The target was a GATA-type domain-containing protein from Streptomyces, or possibly one domain of it: MADDPAAPDARPVQIPARIHAVGPGWRGLLERLHEQIRAAFRGYRLLDLKEKLSGLRVYVEGPPGSGDRLRSLIAPAEEEAERTCEFCGAPGRIRTRDNWPGGWRKTVCDTCHSNWSTRRIMIVCGVVRGRG

The starting design was a 92-residue minibinder: NLYEEVLDEADEDAMFIIEVREYIYDEGIDDPDSFGSLKDPKELLKVLKKLKKKLKKIKKKIKLSKELQKIYDKAMKIINKAIKKLKKIIAQ

The predicted pose of the binder on its target:
């Protein structure tokens, strides 16, 4: 079977399939990035999607010669994530969790920082879990 | 469900072990290759040493369930590997 875009059953893994690899606060910017990349390169392949050291990391593969355009789409989304609370999507900044040994860095808003510091919330497998 | 089971025990020391696992994932500690662009590897080394020290103190203090012991052992292995990698980076 040809792996041409005309074979829908062989569609590549893309951002929506891995969106739970990061906190739900980044879903909106990632959905927008997905639509932007898909508009330029419909059949793009997601190589990796993760949070590292409080930052969003998006690695994709497109057709030959697509690298510069992909970089121009991805870099602004990764920059937006640096200002977007990973828990809830409100404006945020890189902060450390209070009373954790040496620091635990995450991009968070003031409200989520407070809840995270007091163990009221945390991210587990892309979902915000509360402490009951 | 291990996460819910630990939370139901409400033991802050057991919760800390779970939090170290989540921290390792969130900070990319399980992938030492991610350390190449660190702005301050000395600071991360300090944090990992503090985590290791507290994990050891907790293990001496409480009896770990089989599942929590697995989480502890894996976290300690990852932290030790990361400490070795960071020391090499700093010594360059």

The site centred on two target tryptophans, W100 and W104, together with the loop arginines R97 and R119 and the charged strand residues K50, E51, K52, R105 and K106. The binder met it mainly through helix 2, where E19 paired with R97 and R119, Y23 lay against both tryptophans, and D26 and E27 reached the strands. Helix 3 rested on the target loop from W100 to G102.

All structures and binding effects here were predicted by computation, and none was measured. Each candidate was made from, and compared with, the best design so far, called the template.

The first candidate, Y23A/D26E/L38F, came out behind in the prediction. It had no reliable bound model, leaving its new contacts unknown. Alanine removed the ring that had covered target W100 and W104, a plausible cost, though the three mutations could not be separated.

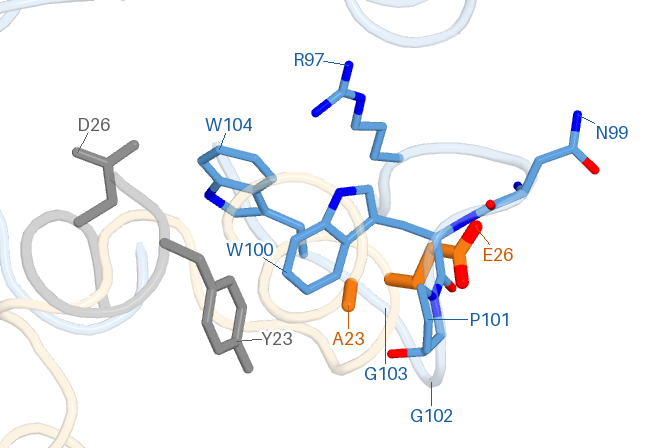
D26E and Y23A overlaid on the template pose near target W100 and W104, with old side chains gray, new ones orange and target residues blue. The close-ups each come from a single predicted structure, whose polar contacts are dashed; a bond that most other predictions lack is treated as absent in the text.

M15E/E19Q/E43H was predicted to impair binding, and its placement was uncertain. Binder M15 had leaned on target R119, while E19 formed salt bridges with R97 and R119. Glutamine has glutamate's reach but lacks the charge that suits arginines.

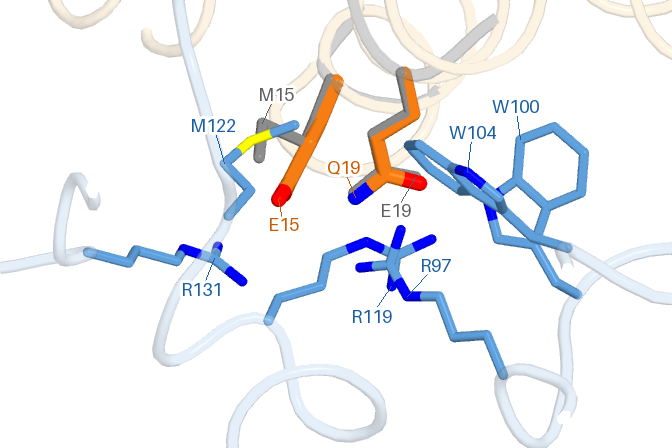
E19Q and M15E overlaid near target R97 and R119.

E27Y/V47L/L51G was predicted to be damaging. No dependable complex emerged, but glycine removed the side chain resting on target W100 and P101 and may have loosened helix 3. Tyrosine may also have fitted poorly where binder E27 had bonded to the backbone of target R105.

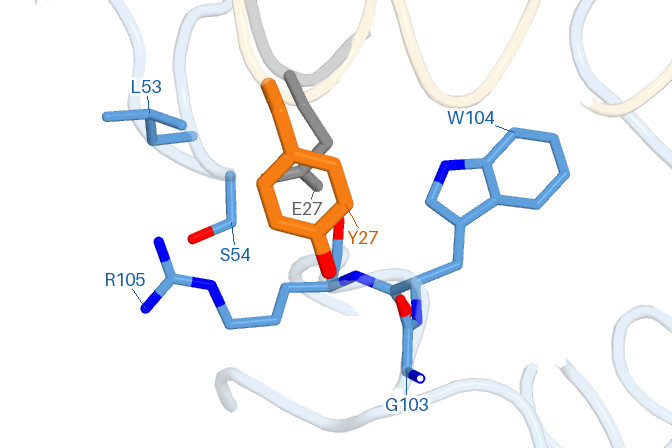
E27Y overlaid near target L53, W104 and R105.

D26N/F35G/S37L came out far ahead in the prediction and became the template. Binder D26 had paired with target K106, but sat beside the negative E51. Asparagine, similar in shape but neutral, hydrogen-bonded to target E51, W104 and K106 and kept the backbone bond to L53. Elsewhere, binder E19 gained contact with target M122, Y25 with K52, and E27 with W104, while F16 left P101. Relief of charge repulsion was a likely explanation, although positions 35 and 37, without lasting target contacts, may have helped by reshaping their loop.

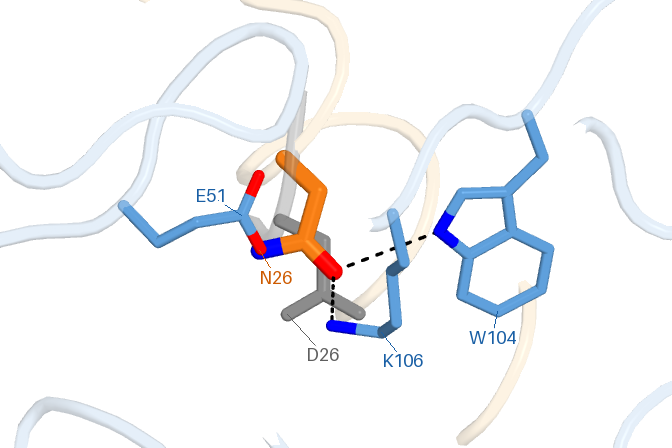
D26N with target E51, W104 and K106.

V6I/E9I/L37S fell far behind this template in the prediction and could not be placed reliably. None of these binder positions, in helix 1 and a loop, had consistently touched the target, so the contacts did not explain the result.

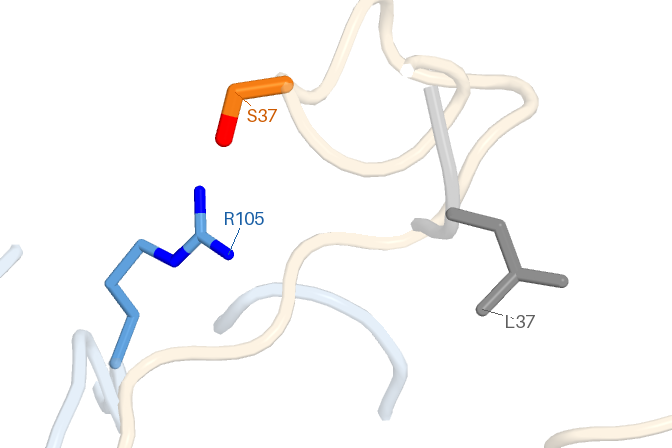
L37S overlaid near target R105.

M15V/N26H/K39W was predicted to impair binding severely. Histidine kept the backbone bond to target L53 but lost the bonds to E51, W104 and K106. Valine only grazed target M122, where methionine had lain against M122 and R131, and binder E12 and D31 each lost a salt bridge. The new tryptophan's contacts with target L53, G103 and R105 apparently could not compensate.

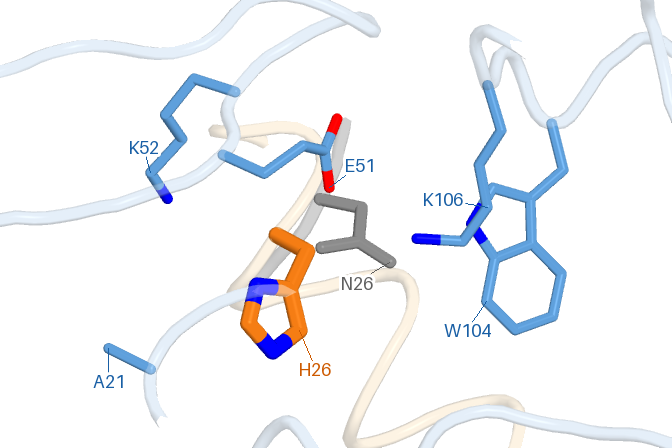
N26H with target E51, W104 and K106.

For F16L/E19D/V47L, the predicted damage was large, and the binding geometry was unresolved. Aspartate kept the charge of binder E19 but may have fallen short of the target arginines, while F16L removed an aromatic ring from beside target W100.

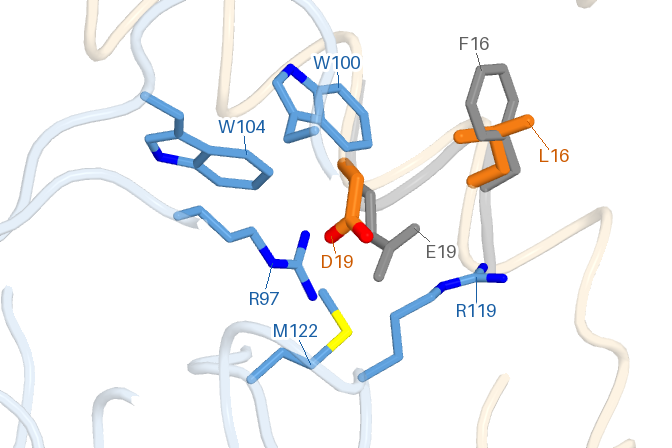
E19D and F16L overlaid near target R97, W100 and R119.

N26L/K39A/L51F came out far behind in the prediction. Leucine touched target W104 but made none of asparagine's hydrogen bonds, suggesting that this spot needed a polar group. Alanine removed a positive charge near target R105, and phenylalanine reached P101 as well as W100, yet binder V20 lost its own contact with W100.

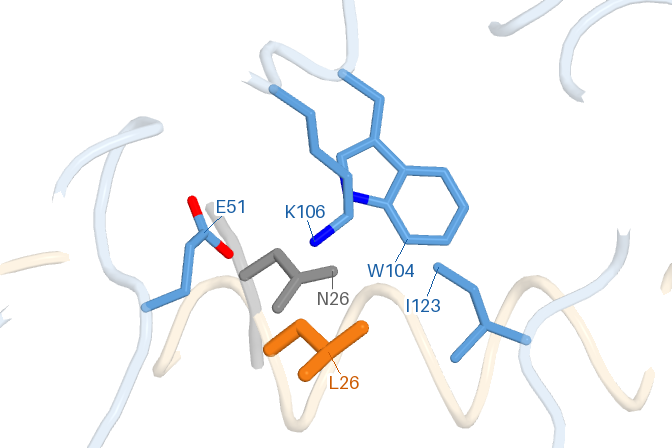
N26L with target E51, W104 and K106.

I18R/D31L/S34T was predicted to be highly damaging, with no trustworthy bound arrangement. Binder I18 had offered a hydrophobic surface to target M122, and D31 had paired with target K50. Adding charge to the first contact and removing it from the second probably suited neither.

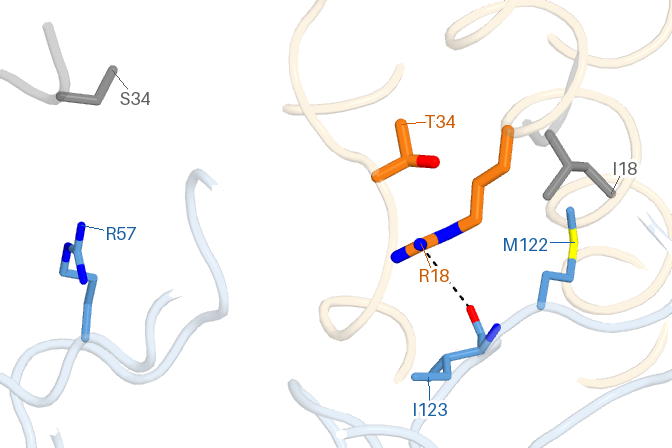
I18R and S34T with target R57, M122 and I123.

The prediction put E19N/Y25F/N26D far behind. Although its contacts were uncertain, it removed the binder's charge facing target R97 and R119 and restored an acid beside target E51, either of which could have hurt.

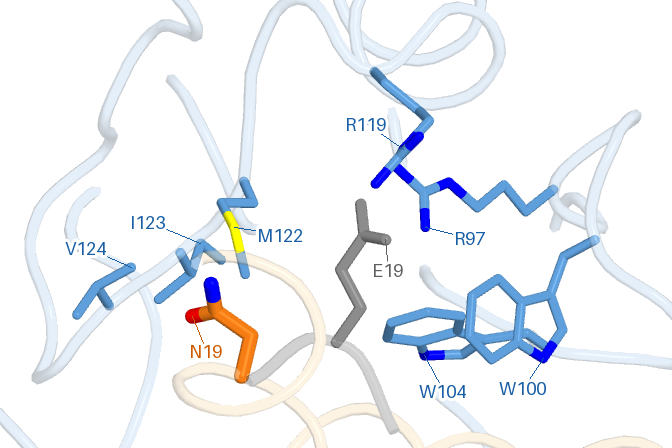
E19N overlaid near target R97, W104 and R119.

Y23M/S34E/V47E was predicted to impair binding sharply and gave no convincing complex. Methionine probably replaced tyrosine's flat face poorly against target W100 and W104. V47E also brought charge to a nonpolar contact with target P101 and G102.

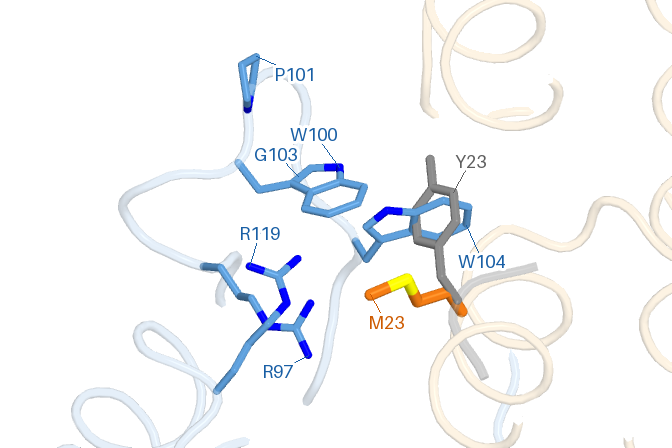
Y23M with target W100 and W104.

D30L/S34T/L51S landed far behind in the prediction, its position on the target unclear. Leucine could not reproduce binder D30's salt bridge to target K52, and small, polar serine likely covered target W100 less well than binder L51 had.

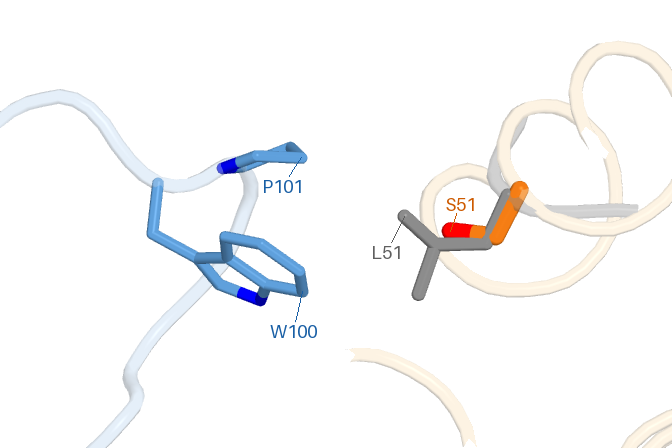
L51S overlaid near target W100 and P101.

With E19D/Y25F/S34I, predicted binding was greatly impaired and no clear pose formed. Shortening binder E19 again accompanied a loss, suggesting that reach toward the target arginines mattered alongside charge, although the other mutations could have contributed.

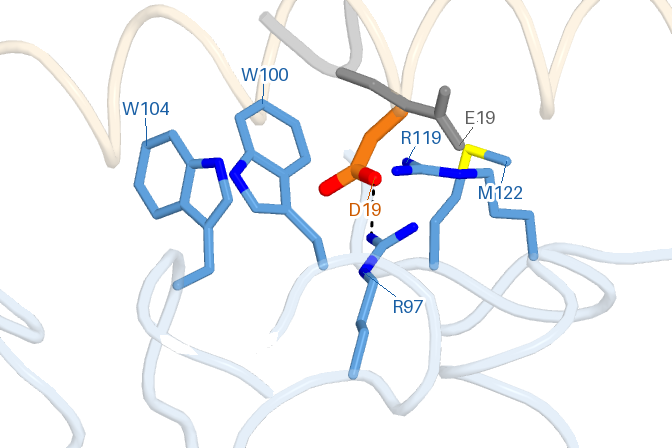
E19D with target R97, W104 and R119.

F16L/E22R/Y25Q was predicted to be very damaging. In the template, F16 had touched target W100, E22 had touched W104, and Y25 had lain along K50 and K52. The new contacts were undetermined, but losing two rings and adding positive charge near a largely basic site were plausible causes.

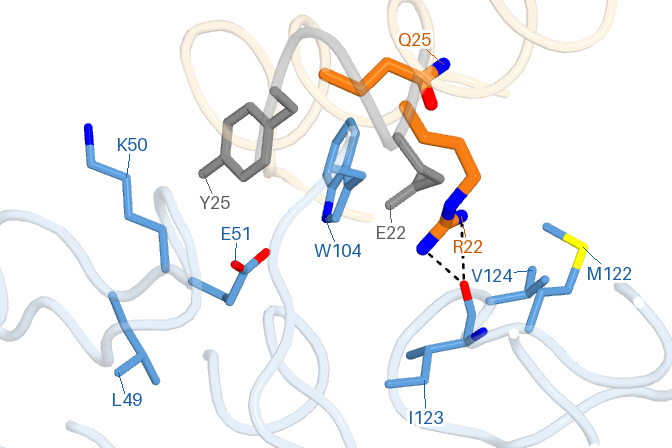
E22R and Y25Q with target K50 and W104.

E12Y/Y25R/E27G came out behind in the prediction, with a shifted pose. Binder Y12 lay against target R119 and R131 and made a backbone hydrogen bond with R119, but gave up both salt bridges. Binder R25 found no stable partner, and G27 lost the contacts with target W104 and R105. Binder D30 and D31 also parted from the target lysines, so the disruption extended beyond the mutated positions.

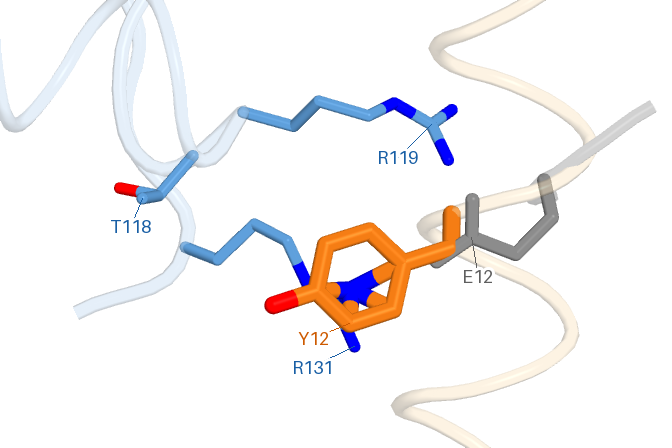
E12Y with target R119 and R131.

A large impairment of binding was predicted for Y25F/N26D/D31Y, which lacked a credible bound model. Aspartate presumably renewed the repulsion with target E51, and tyrosine could not maintain binder D31's salt bridge to target K50. Both returns to D26 had included Y25F, however, so their effects remained entangled.

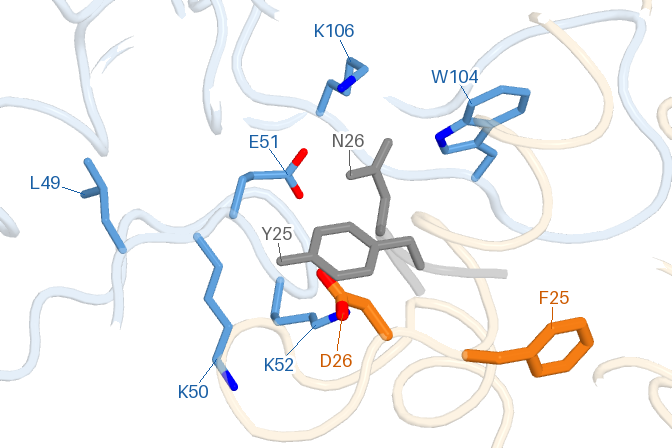
N26D and Y25F overlaid near target K50, E51 and K52.

E19K/E27D/L51V trailed far behind in the prediction and found no settled placement. Lysine reversed the charge facing target R97 and R119, probably turning attraction into repulsion. The other mutations shortened side chains that had reached target R105 and W100.

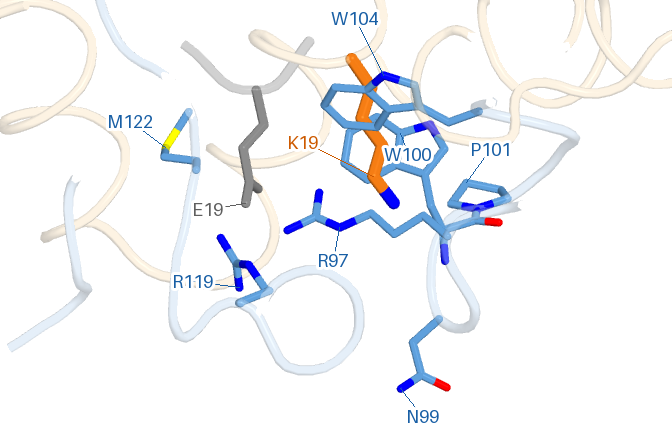
E19K overlaid near target R97, W100 and R119.

V6I/A10Y/K74Q was predicted to improve binding and became the template. Binder Y10 only brushed target R131, where alanine had made no lasting contact, and positions 6 and 74 had no regular target partner before or after. Binder N26 even lost its hydrogen bond to target E51, suggesting that this bond was dispensable. The contacts offered little explanation for the gain.

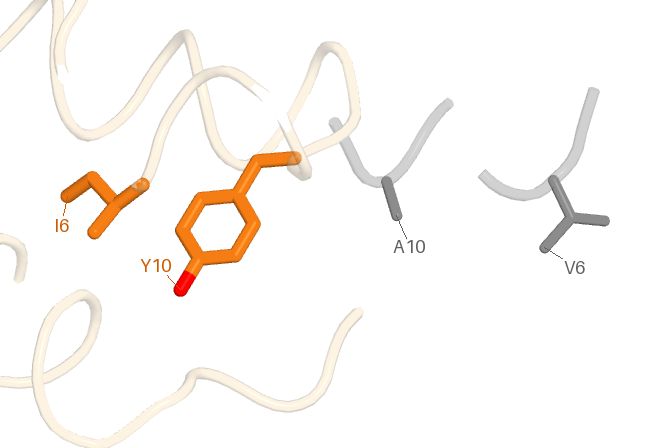
A10Y and V6I, with the old binder overlaid on the new pose and no target residue near enough to draw.

D11F/M15Y/S34Y was predicted to be strongly damaging, and its complex could not be modelled with confidence. Flexible binder M15 had fitted among target R119, M122 and R131, where a rigid ring may have been awkward. The other rings replaced polar loop residues with little or no target contact.

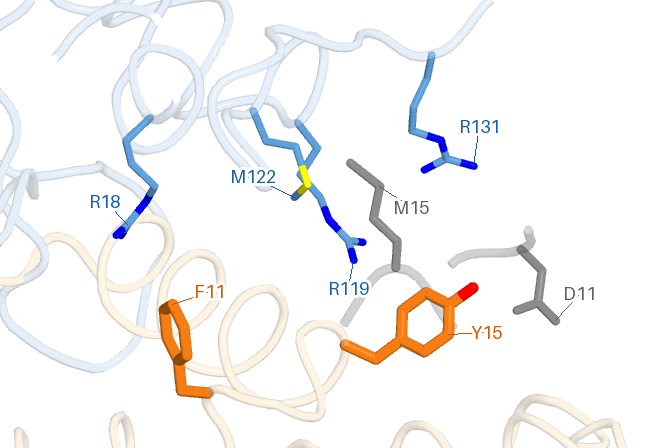
M15Y and D11F overlaid near target R119, M122 and R131.

The best design overall carried V6I/A10Y/D26N/F35G/S37L/K74Q, had a confidently modelled interface, and came out far ahead of the start in the prediction: NLYEEILDEYDEDAMFIIEVREYIYNEGIDDPDSGGLLKDPKELLKVLKKLKKKLKKIKKKIKLSKELQKIYDQAMKIINKAIKKLKKIIAQ

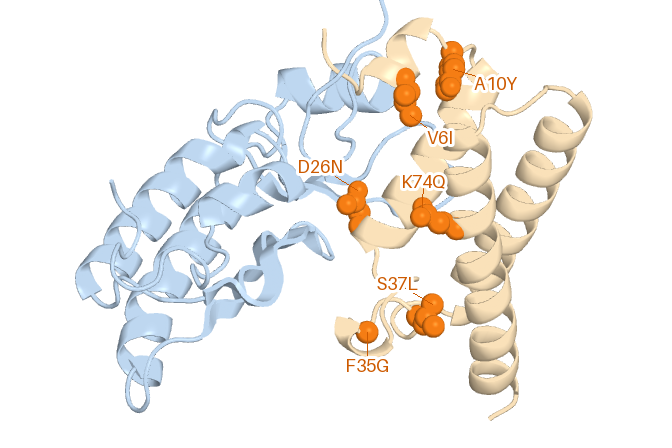
The whole final complex, with the target pale blue, the binder pale orange and side chains that differ from the start as orange spheres.

What did this target want from a binder? Since mutations always came in groups, the preferences at single positions were inferences. The predictions favored aromatic and hydrophobic cover for target W100 and W104, supplied by binder F16, V20, Y23 and L51, with V47 against target P101 and M15 against M122. They favored a full-length glutamate at binder position 19 for target R97 and R119, and a small neutral amide at position 26, able to form hydrogen bonds without repelling target E51.

Around that core, they favored keeping binder Y25 and matching acids to the target's bases: E12 to R119 and R131, E27 to R105, D30 to K52, and D31 to K50. The changes to avoid were shortening, neutralizing or reversing binder E19, placing aspartate, glutamate, histidine or leucine at position 26, stripping the outer salt bridges, and thinning the cover over the target's tryptophans.